The target is a bacterial Toprim domain-containing protein.

Target sequence: MEIEDRRAEQILEVIKALHEVNRLVPIIVEGKRDRRALRSLGITGEVILLHGGKTIYEFCEDILKQHERFILLLDRDERGEALQKILSSYLKGHYEEFSLFRNILKSLCQSDIKEIEDLPALLRRLTGKPVESPVCPPLE

Starting minibinder: MEEESDDEESAEHKELSAEMLEIFESVLDRLSPDEPDFDPEERAVFEEMKELLEEAKEDGFTEEFFTEFLRLWVEFARLKVKRRRRRRRRQ

Computed backbone of the complex, before any changes:
């Protein structure tokens, strides 16, 4: 019982930290539903979607023209793990210091979810409440 | 229900804490203080994180440790990003 509440609070603290870093460092996710999930949790910085019309090499070449550092938050299913390996190869030296977020979220979410898009629903289930933005005061 | 079931839950809690400590340690390993552009403010925050991790490894993982480590990590990340922006403009 207390462990589940502790996990939820820890996930929310990671999201708060992610928001603060994301004001300066873009997040890479697989698709629009992942971005929407992050937005619902209060993430307001730049979120870059993998483009289906480009090779991974071309995608990485383009984003490196505008950014030096990246937070990789790909899904934890088989496809997301494969994408993580490919992106890690092309973005070597540009993401490793921010691997904290993916790795800690993987540990805290365990096997409960595999996609970033499911994170808000997991938090609602763990807390029994709608998730309010944990990082921003309400806007007028 | 049974004592063995409770012992298995306790072992799972210890495993999760150990996993998170390993992740935090890996993060610090990647932030090597020996880099030539590691300025004094960044080094001070790095040393605070290292002290927290060493305490947690001896005394155990706590919620206070988790919160404080993340707060320091955000501070360090902000300092590092801002310093690299200054260097790019000068070059």
């Amino acid at each position: 019982m207390e462990i589940e509440d502790r996990r939820a609070e820890q996930i929310l603290e990671v999201i708060k930290a992610l928001h603060e870093v994301n004001r300066l460092v873009p997040i890479i996710v697989e698709g629009k539903r992942d971005r929407r999930a992050l937005r619902s949790l209060g993430i307001t910085g730049e979120v870059i979607l993998l483009h289906g019309g480009k090779t991974i090499y071309e995608f990485c070449e383009d984003i490196l023209k505008q950014h030096e550092r990246f937070i990789l938050l790909l899904d934890r299913d088989e496809r997301g793990e494969a994408l993580q390996k490919i992106l890690s190869s092309y973005l070597k030296g540009h993401y490793e210091e921010f691997s904290l977020f993916r790795n800690i979220l993987k540990s805290l979410c365990q096997s409960d979810i595999k996609e970033i898009e499911d994170l808000p629903a997991l938090l609602r289930r763990l807390t029994g409440k709608p998730v309010e933005s944990p990082v921003c005061p309400p806007l007028e | 229900m049974e004592e063995e079931s409770d012992d298995e839950e306790s072992a799972e809690h210890k495993e999760l804490s150990a996993e998170m400590l390993e992740i935090f340690e890996s993060v610090l390993d990647r932030l090597s203080p020996d880099e030539p552009d590691f300025d004094p403010e960044e080094r001070a925050v790095f040393e605070e994180m290292k002290e927290l991790l060493e305490e947690a490894k001896e005394d155990g993982f706590t919620e206070e440790f988790f919160t404080e480590f993340l707060r320091l990590w955000v501070e360090f990340a902000r300092l590092k990003v801002k310093r690299r922006r200054r260097r790019r403009r000068r070059q």

All structures here are models, so every effect on binding is a prediction rather than a measurement.

The first mutant, L70D with R85K, is predicted to destabilize the complex severely, and the starting sequence remains the working design. Binder L70 rests against target E13 and V14, whereas binder R85 only grazes target L24. The mutant cannot be placed reliably, so its contacts are unknown. The likelier culprit is D70, which would bring a negative charge to a greasy spot beside a glutamate.

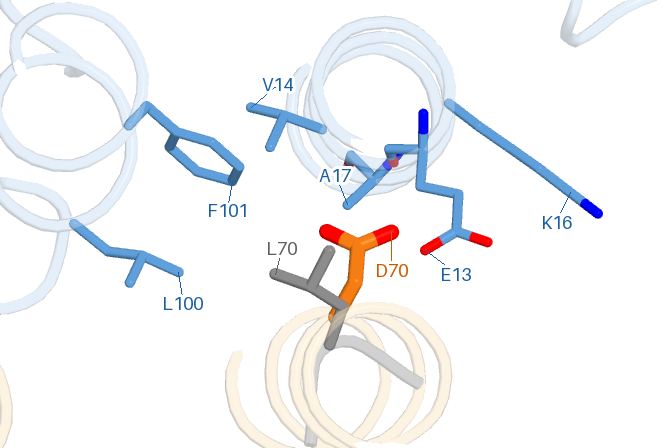
L70D laid onto the earlier pose near target E13, V14 and A17, with the old side chain gray, the new one orange and target residues blue. The close-ups each come from a single predicted structure, whose polar contacts are dashed; a bond that most other predictions lack is treated as absent in the text.

With E9L, S17N, E63Q and R84E, the modelled interface improves, and this mutant becomes the working design. Binder E63 forms a salt bridge with target R6 but sits near the like-charged target E9; neutral Q63 instead hydrogen-bonds to target Q10. Binder E84 pairs with target R69, which R84 would repel, though it gives up the bridge to target E68 and approaches target E97. Binder L9 and N17 add only faint contacts. Better charge matching may explain the gain, but no substitution is tested alone.

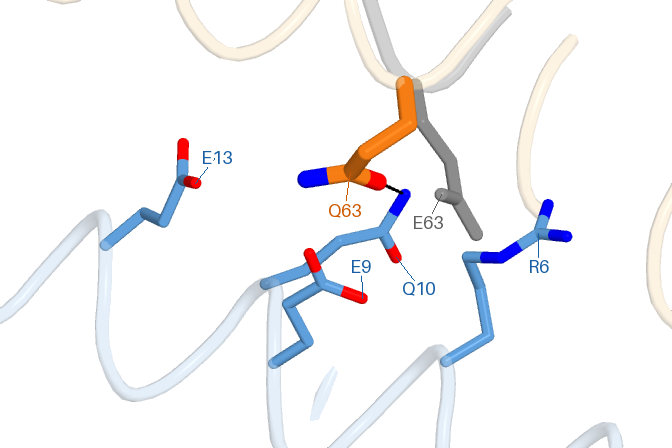
E63Q with target R6, E9, Q10 and E13.

H13Q with W73F comes out ahead in the prediction, and both are carried forward. Binder residue 13 leaves target I3 to lie against target R6 and hydrogen-bond to target Q10, which binder N17 now also bonds. Binder F73 loses the tryptophan's contact with target V21 but keeps target F98, L100 and F101. The smaller ring evidently suffices for this hydrophobic patch, though the gain could come from either change.

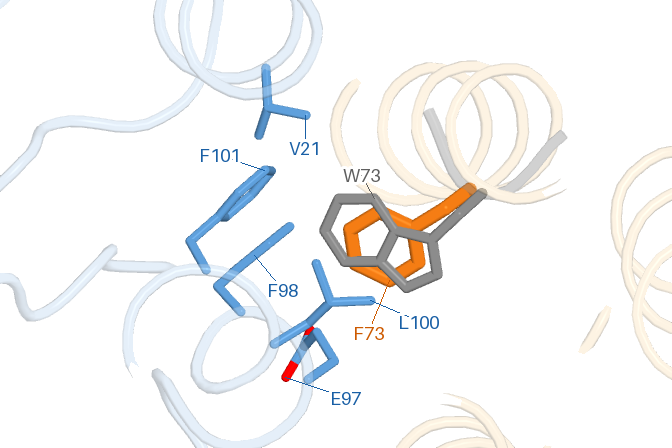
W73F with target V21, F98, L100 and F101.

The combination R30K, F66Q, F73V and E84D is disfavored by the calculation and is dropped. Binder Q66 hydrogen-bonds to target Q10 and E13 but loses the ring's contact with target V14, while binder V73 reaches only target L100. Binder K30 adds a bond to target S99, and D84 keeps its bridge to target R69 but nears the like-charged target E68. The new polar contacts seem a poor trade for two aromatic rings.

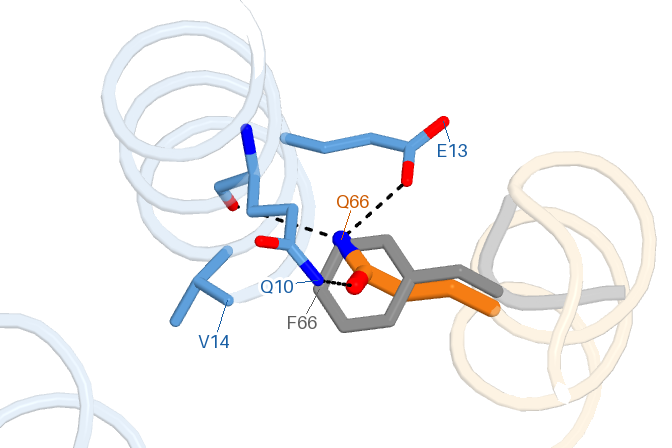
F66Q with target Q10, E13 and V14.

Predicted affinity falls sharply with L9N, M20N, L31K and F73V, so none is kept. Binder M20 covers target I104 and L108, whereas N20 offers only a hydrogen bond to target S107. Binder V73 again misses target F98 and F101, and binder N9 and K31 make no lasting contact. Stripping nonpolar surface from two binder helices at once probably accounts for the loss.

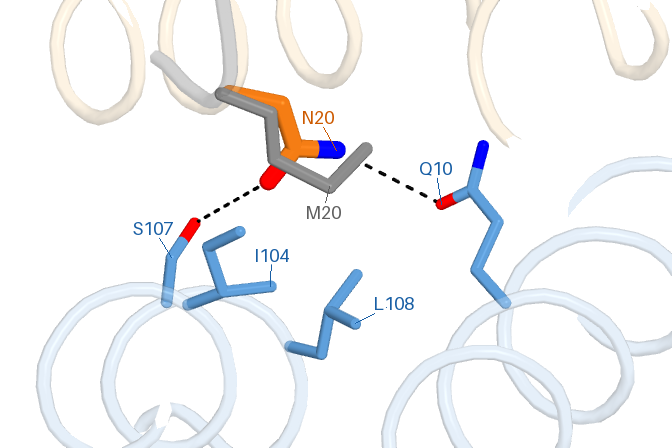
M20N with target Q10, I104, S107 and L108.

For Q63N with L70P, the modelled interface deteriorates badly, and the working design stands. Binder N63 touches target R6 but loses the glutamine's hydrogen bonds to target Q10 and E13. Binder P70 barely reaches target A17, where leucine also covers target E13 and V14. Proline is the stronger suspect, since it lacks a backbone NH and tends to distort a helix.

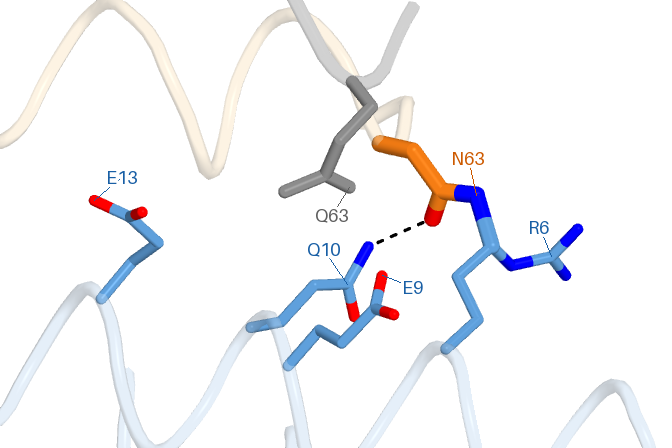
Q63N with target R6, E9, Q10 and E13.

E8G with Q63Y leaves predicted affinity essentially unchanged and is not adopted. Binder position 8 is in a loop with no steady target contact either way. Binder Y63 lies across target E9, Q10 and E13 and hydrogen-bonds to that last residue, while binder T67 loses its own bond there. One set of contacts appears to replace another.

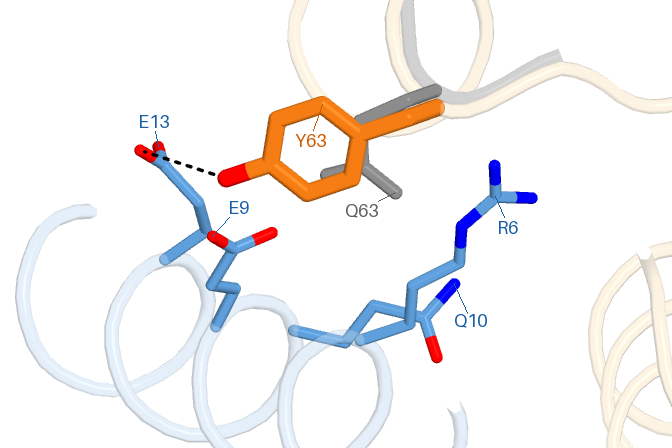
Q63Y with target R6, E9, Q10 and E13.

The mutant carrying Q63N, A77V, K80W and R85F comes out behind in the prediction and is set aside. Binder W80 trades a salt bridge with target E97 for packing against target V25 and F98, and V77 shifts from target F98 toward target A17. Binder F85 cannot hydrogen-bond to the backbone of target L24, and N63 again loses its bonds. The binder docks differently, perhaps because of the added bulk, so individual effects are hard to separate.

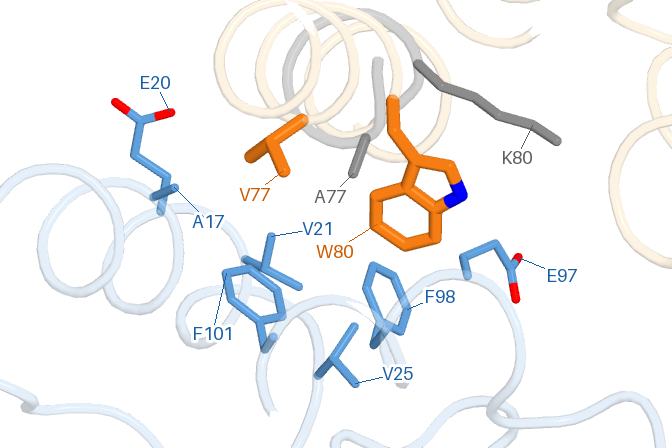
K80W and A77V near target V21, V25, E97 and F98, with the old binder laid onto the new pose.

A44E with R78V is neither favored nor disfavored by the calculation, so the working design stays. Binder residue 44, on the second helix, makes no steady target contact. Binder V78 leans on target L24 as arginine does, suggesting that this contact needs no positive charge.

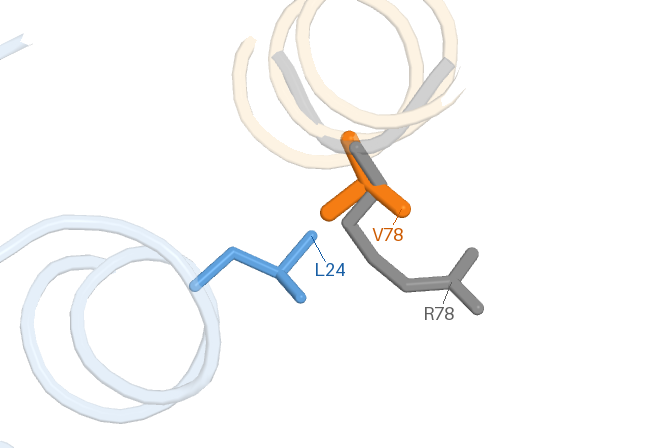
R78V with target L24.

The modelled interface holds level with Q13E, L16M, R30F and V74A, which are not retained. Binder E13 gains a salt bridge to target R6, M16 keeps contact with target R7, and F30 spreads over target E96 and E97. Meanwhile, binder A74 only brushes target A17, E20 and V21, and several hydrogen bonds to target Q10 and E13 disappear. Gains and losses may cancel.

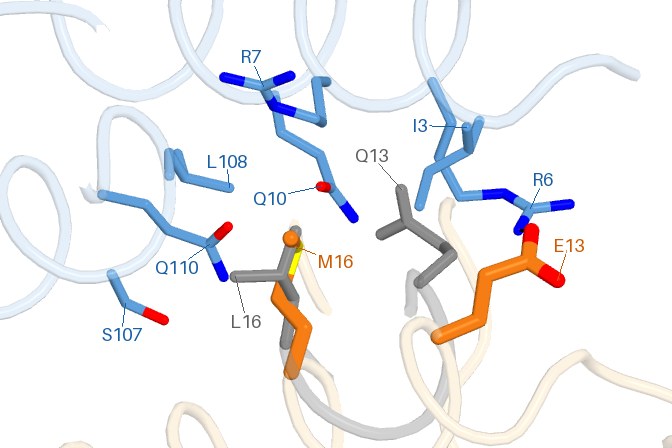
L16M and Q13E with target I3, R6, R7 and L108.

E12S with F24I ties with the working design in the prediction and does not replace it. Binder S12 loses the hydrogen bond to target Q110, and I24 scarcely reaches target L100 and I104. Binder F69 now touches target L100, which may compensate for the missing ring.

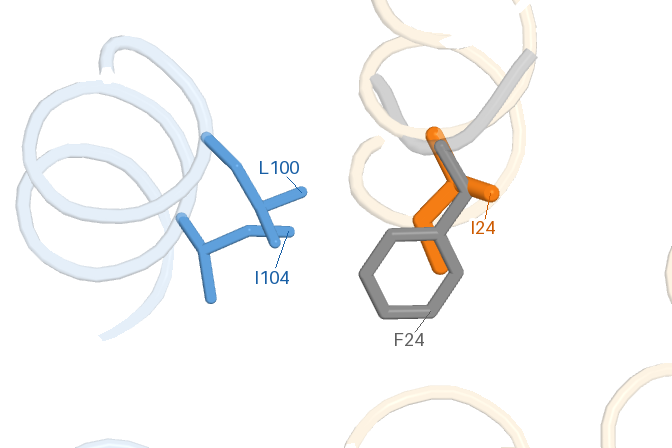
F24I with target L100 and I104.

Predicted affinity hardly moves with E12Q, R78H, K82M and R88E, and the mutant is passed over. Binder H78 and M82 both preserve contact with target L24, and H78 adds a hydrogen bond to the backbone of target E20. Binder Q12 loses the bond to target Q110, and E88 sits near the like-charged target E68, at no evident net cost.

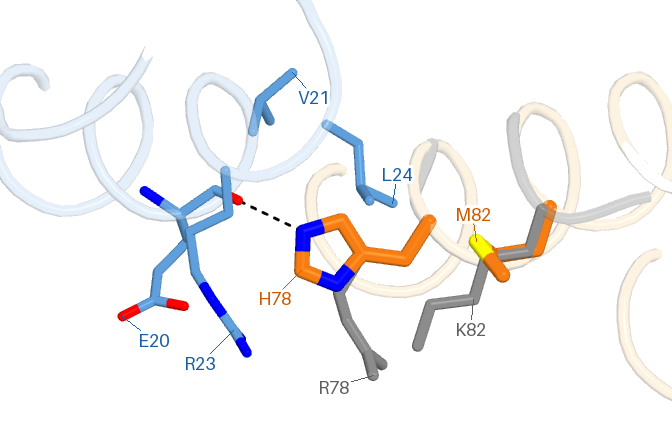
R78H and K82M with target E20, V21, R23 and L24.

E12I with R88K is predicted to leave the complex about as stable, and neither is kept. Binder I12 cannot hydrogen-bond to target Q110, and K88 loses the arginine's glancing contacts around target H67 and E68. Both positions appear peripheral.

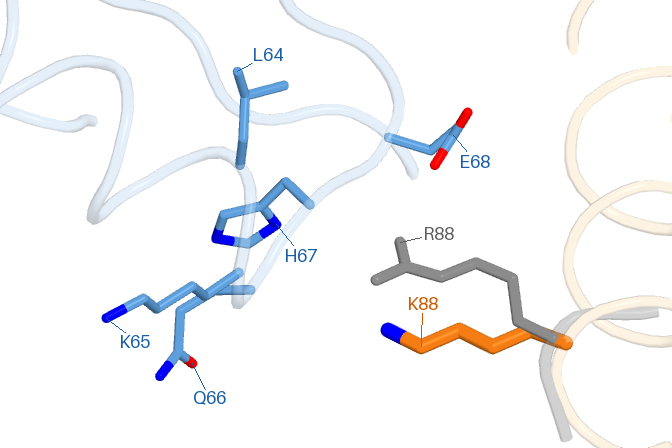
R88K with target L64, K65, H67 and E68.

L31K, F66Y, A77D and K82N together are strongly disfavored by the calculation and are discarded. Binder K31 and D77 form salt bridges with target E97 and R69, respectively. However, D77 loses target V21 and puts a charge beside target F98 and the like-charged E97. Binder Y66 retains only target Q10, and N82 lets go of target L24. The bridges probably cannot repay the lost packing and the cost of drawing aspartate out of water.

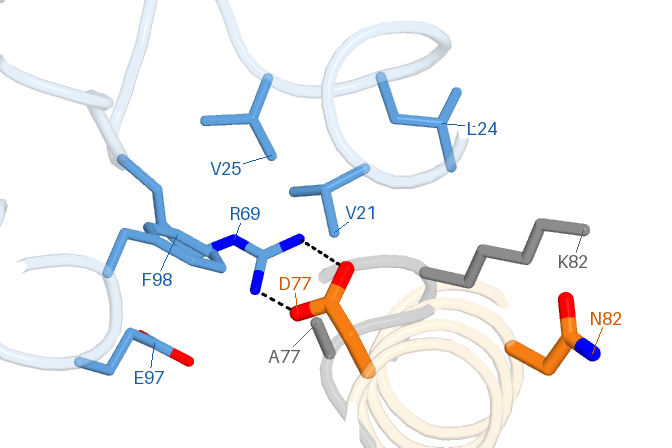
A77D and K82N with target V21, L24, R69, E97 and F98.

With S10I, E19N, L70W and R78V, the modelled interface is about as good as before, and the working design is unchanged. Binder W70 extends from target V14 and A17 to L100, F101 and I104, so a large hydrophobic side chain fits where aspartate and proline accompany steep losses. Binder I10 meets target I3 and V78 keeps target L24, while N19 loses the hydrogen bond to target S107.

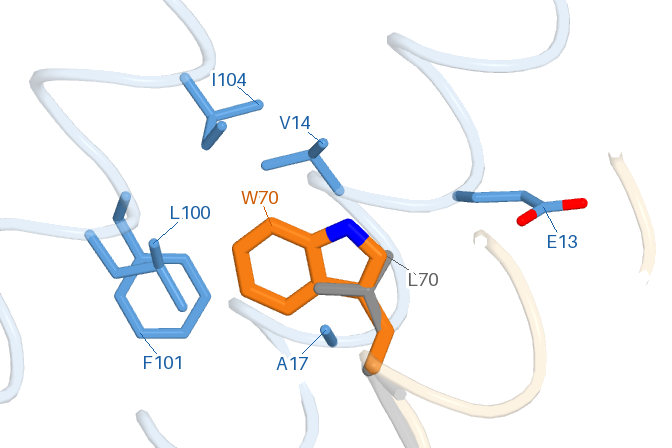
L70W with target V14, A17, L100, F101 and I104.

V45L, D59N, Q63N and V74A come out even in the prediction and are not carried forward. Binder positions 45 and 59 have no steady target contact, A74 retains only target A17, and N63 again lacks the glutamine's hydrogen bonds. This suggests that the earlier losses involving Q63N owe more to its companion substitutions.

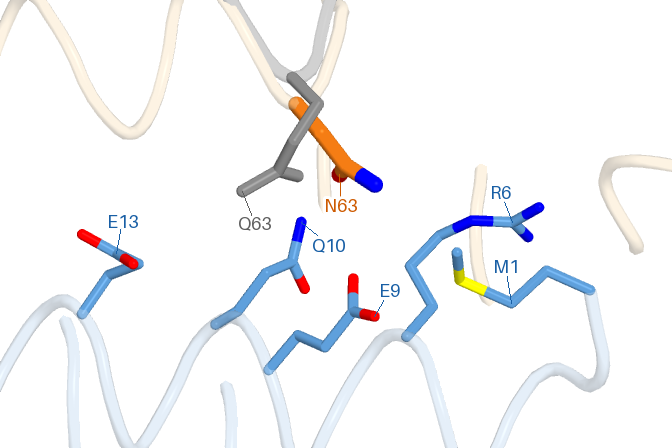
Q63N with target R6, E9, Q10 and E13.

T67I with V74A makes no clear difference to predicted affinity, so the working design holds. Binder I67 still rests on target E13 without threonine's hydrogen bond, and A74 only skims target A17, E20 and V21. Neither that bond nor the valine's bulk seems essential.

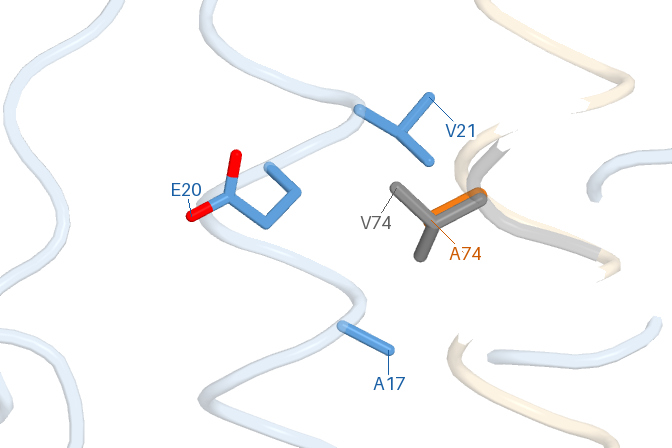
V74A with target A17, E20 and V21.

L16Q, E19D, L31Q and V74I are predicted to destabilize the complex greatly and are not kept. Binder Q16 and D19 lose their hold on the target, including R7 and S107, although binder Q31 bonds to the backbone of target E96. In an altered pose, binder I74 meets target E13 and A17. Losing the nonpolar side chain at 16 or crowding at 74 could be responsible.

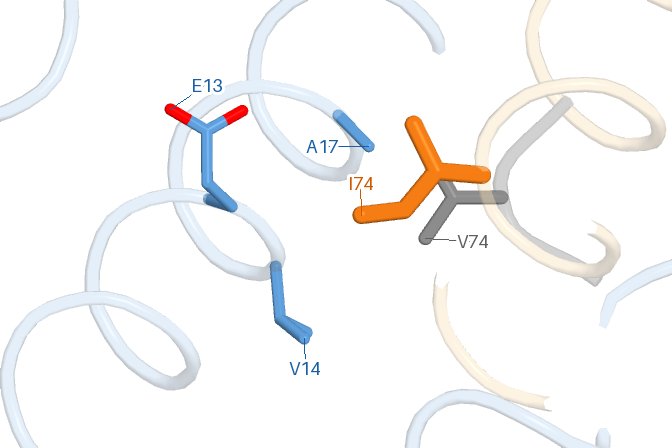
V74I near target E13, V14 and A17, with the old binder laid onto the new pose.

The best design overall carries E9L, H13Q, S17N, E63Q, W73F and R84E. It comes out ahead of the start in the prediction, with a confidently modelled interface.

Final sequence: MEEESDDELSAEQKELNAEMLEIFESVLDRLSPDEPDFDPEERAVFEEMKELLEEAKEDGFTQEFFTEFLRLFVEFARLKVKRERRRRRRQ

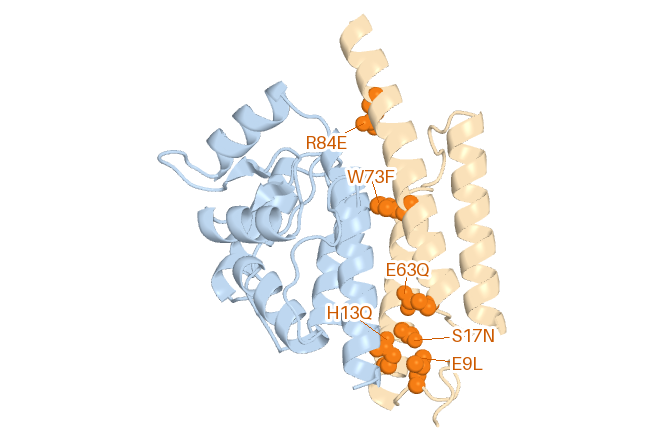
The whole final complex, with the target pale blue, the binder pale orange and side chains that differ from the start as orange spheres.

Since substitutions are tested only in groups, the lessons are inferences. The predictions favor a binder whose first and third helices cover the target's hydrophobic face. They favor binder M20 against target I104 and L108, phenylalanine at 66 against target V14, leucine or tryptophan at 70, and an aromatic ring at 73 against target F98, L100 and F101. Binder position 16 does best with leucine or methionine, 74 with valine or alanine, and 77 with alanine.

Around this core, the favored design offers amides at binder 13, 17 and 63 to target Q10, and E84 to target R69. Binder positions 12, 63, 67, 78 and 88 tolerate variety. The calculations argue against proline at 70, aspartate at 70 or 77, valine at 73, and trading core hydrophobic contacts for hydrogen bonds or salt bridges.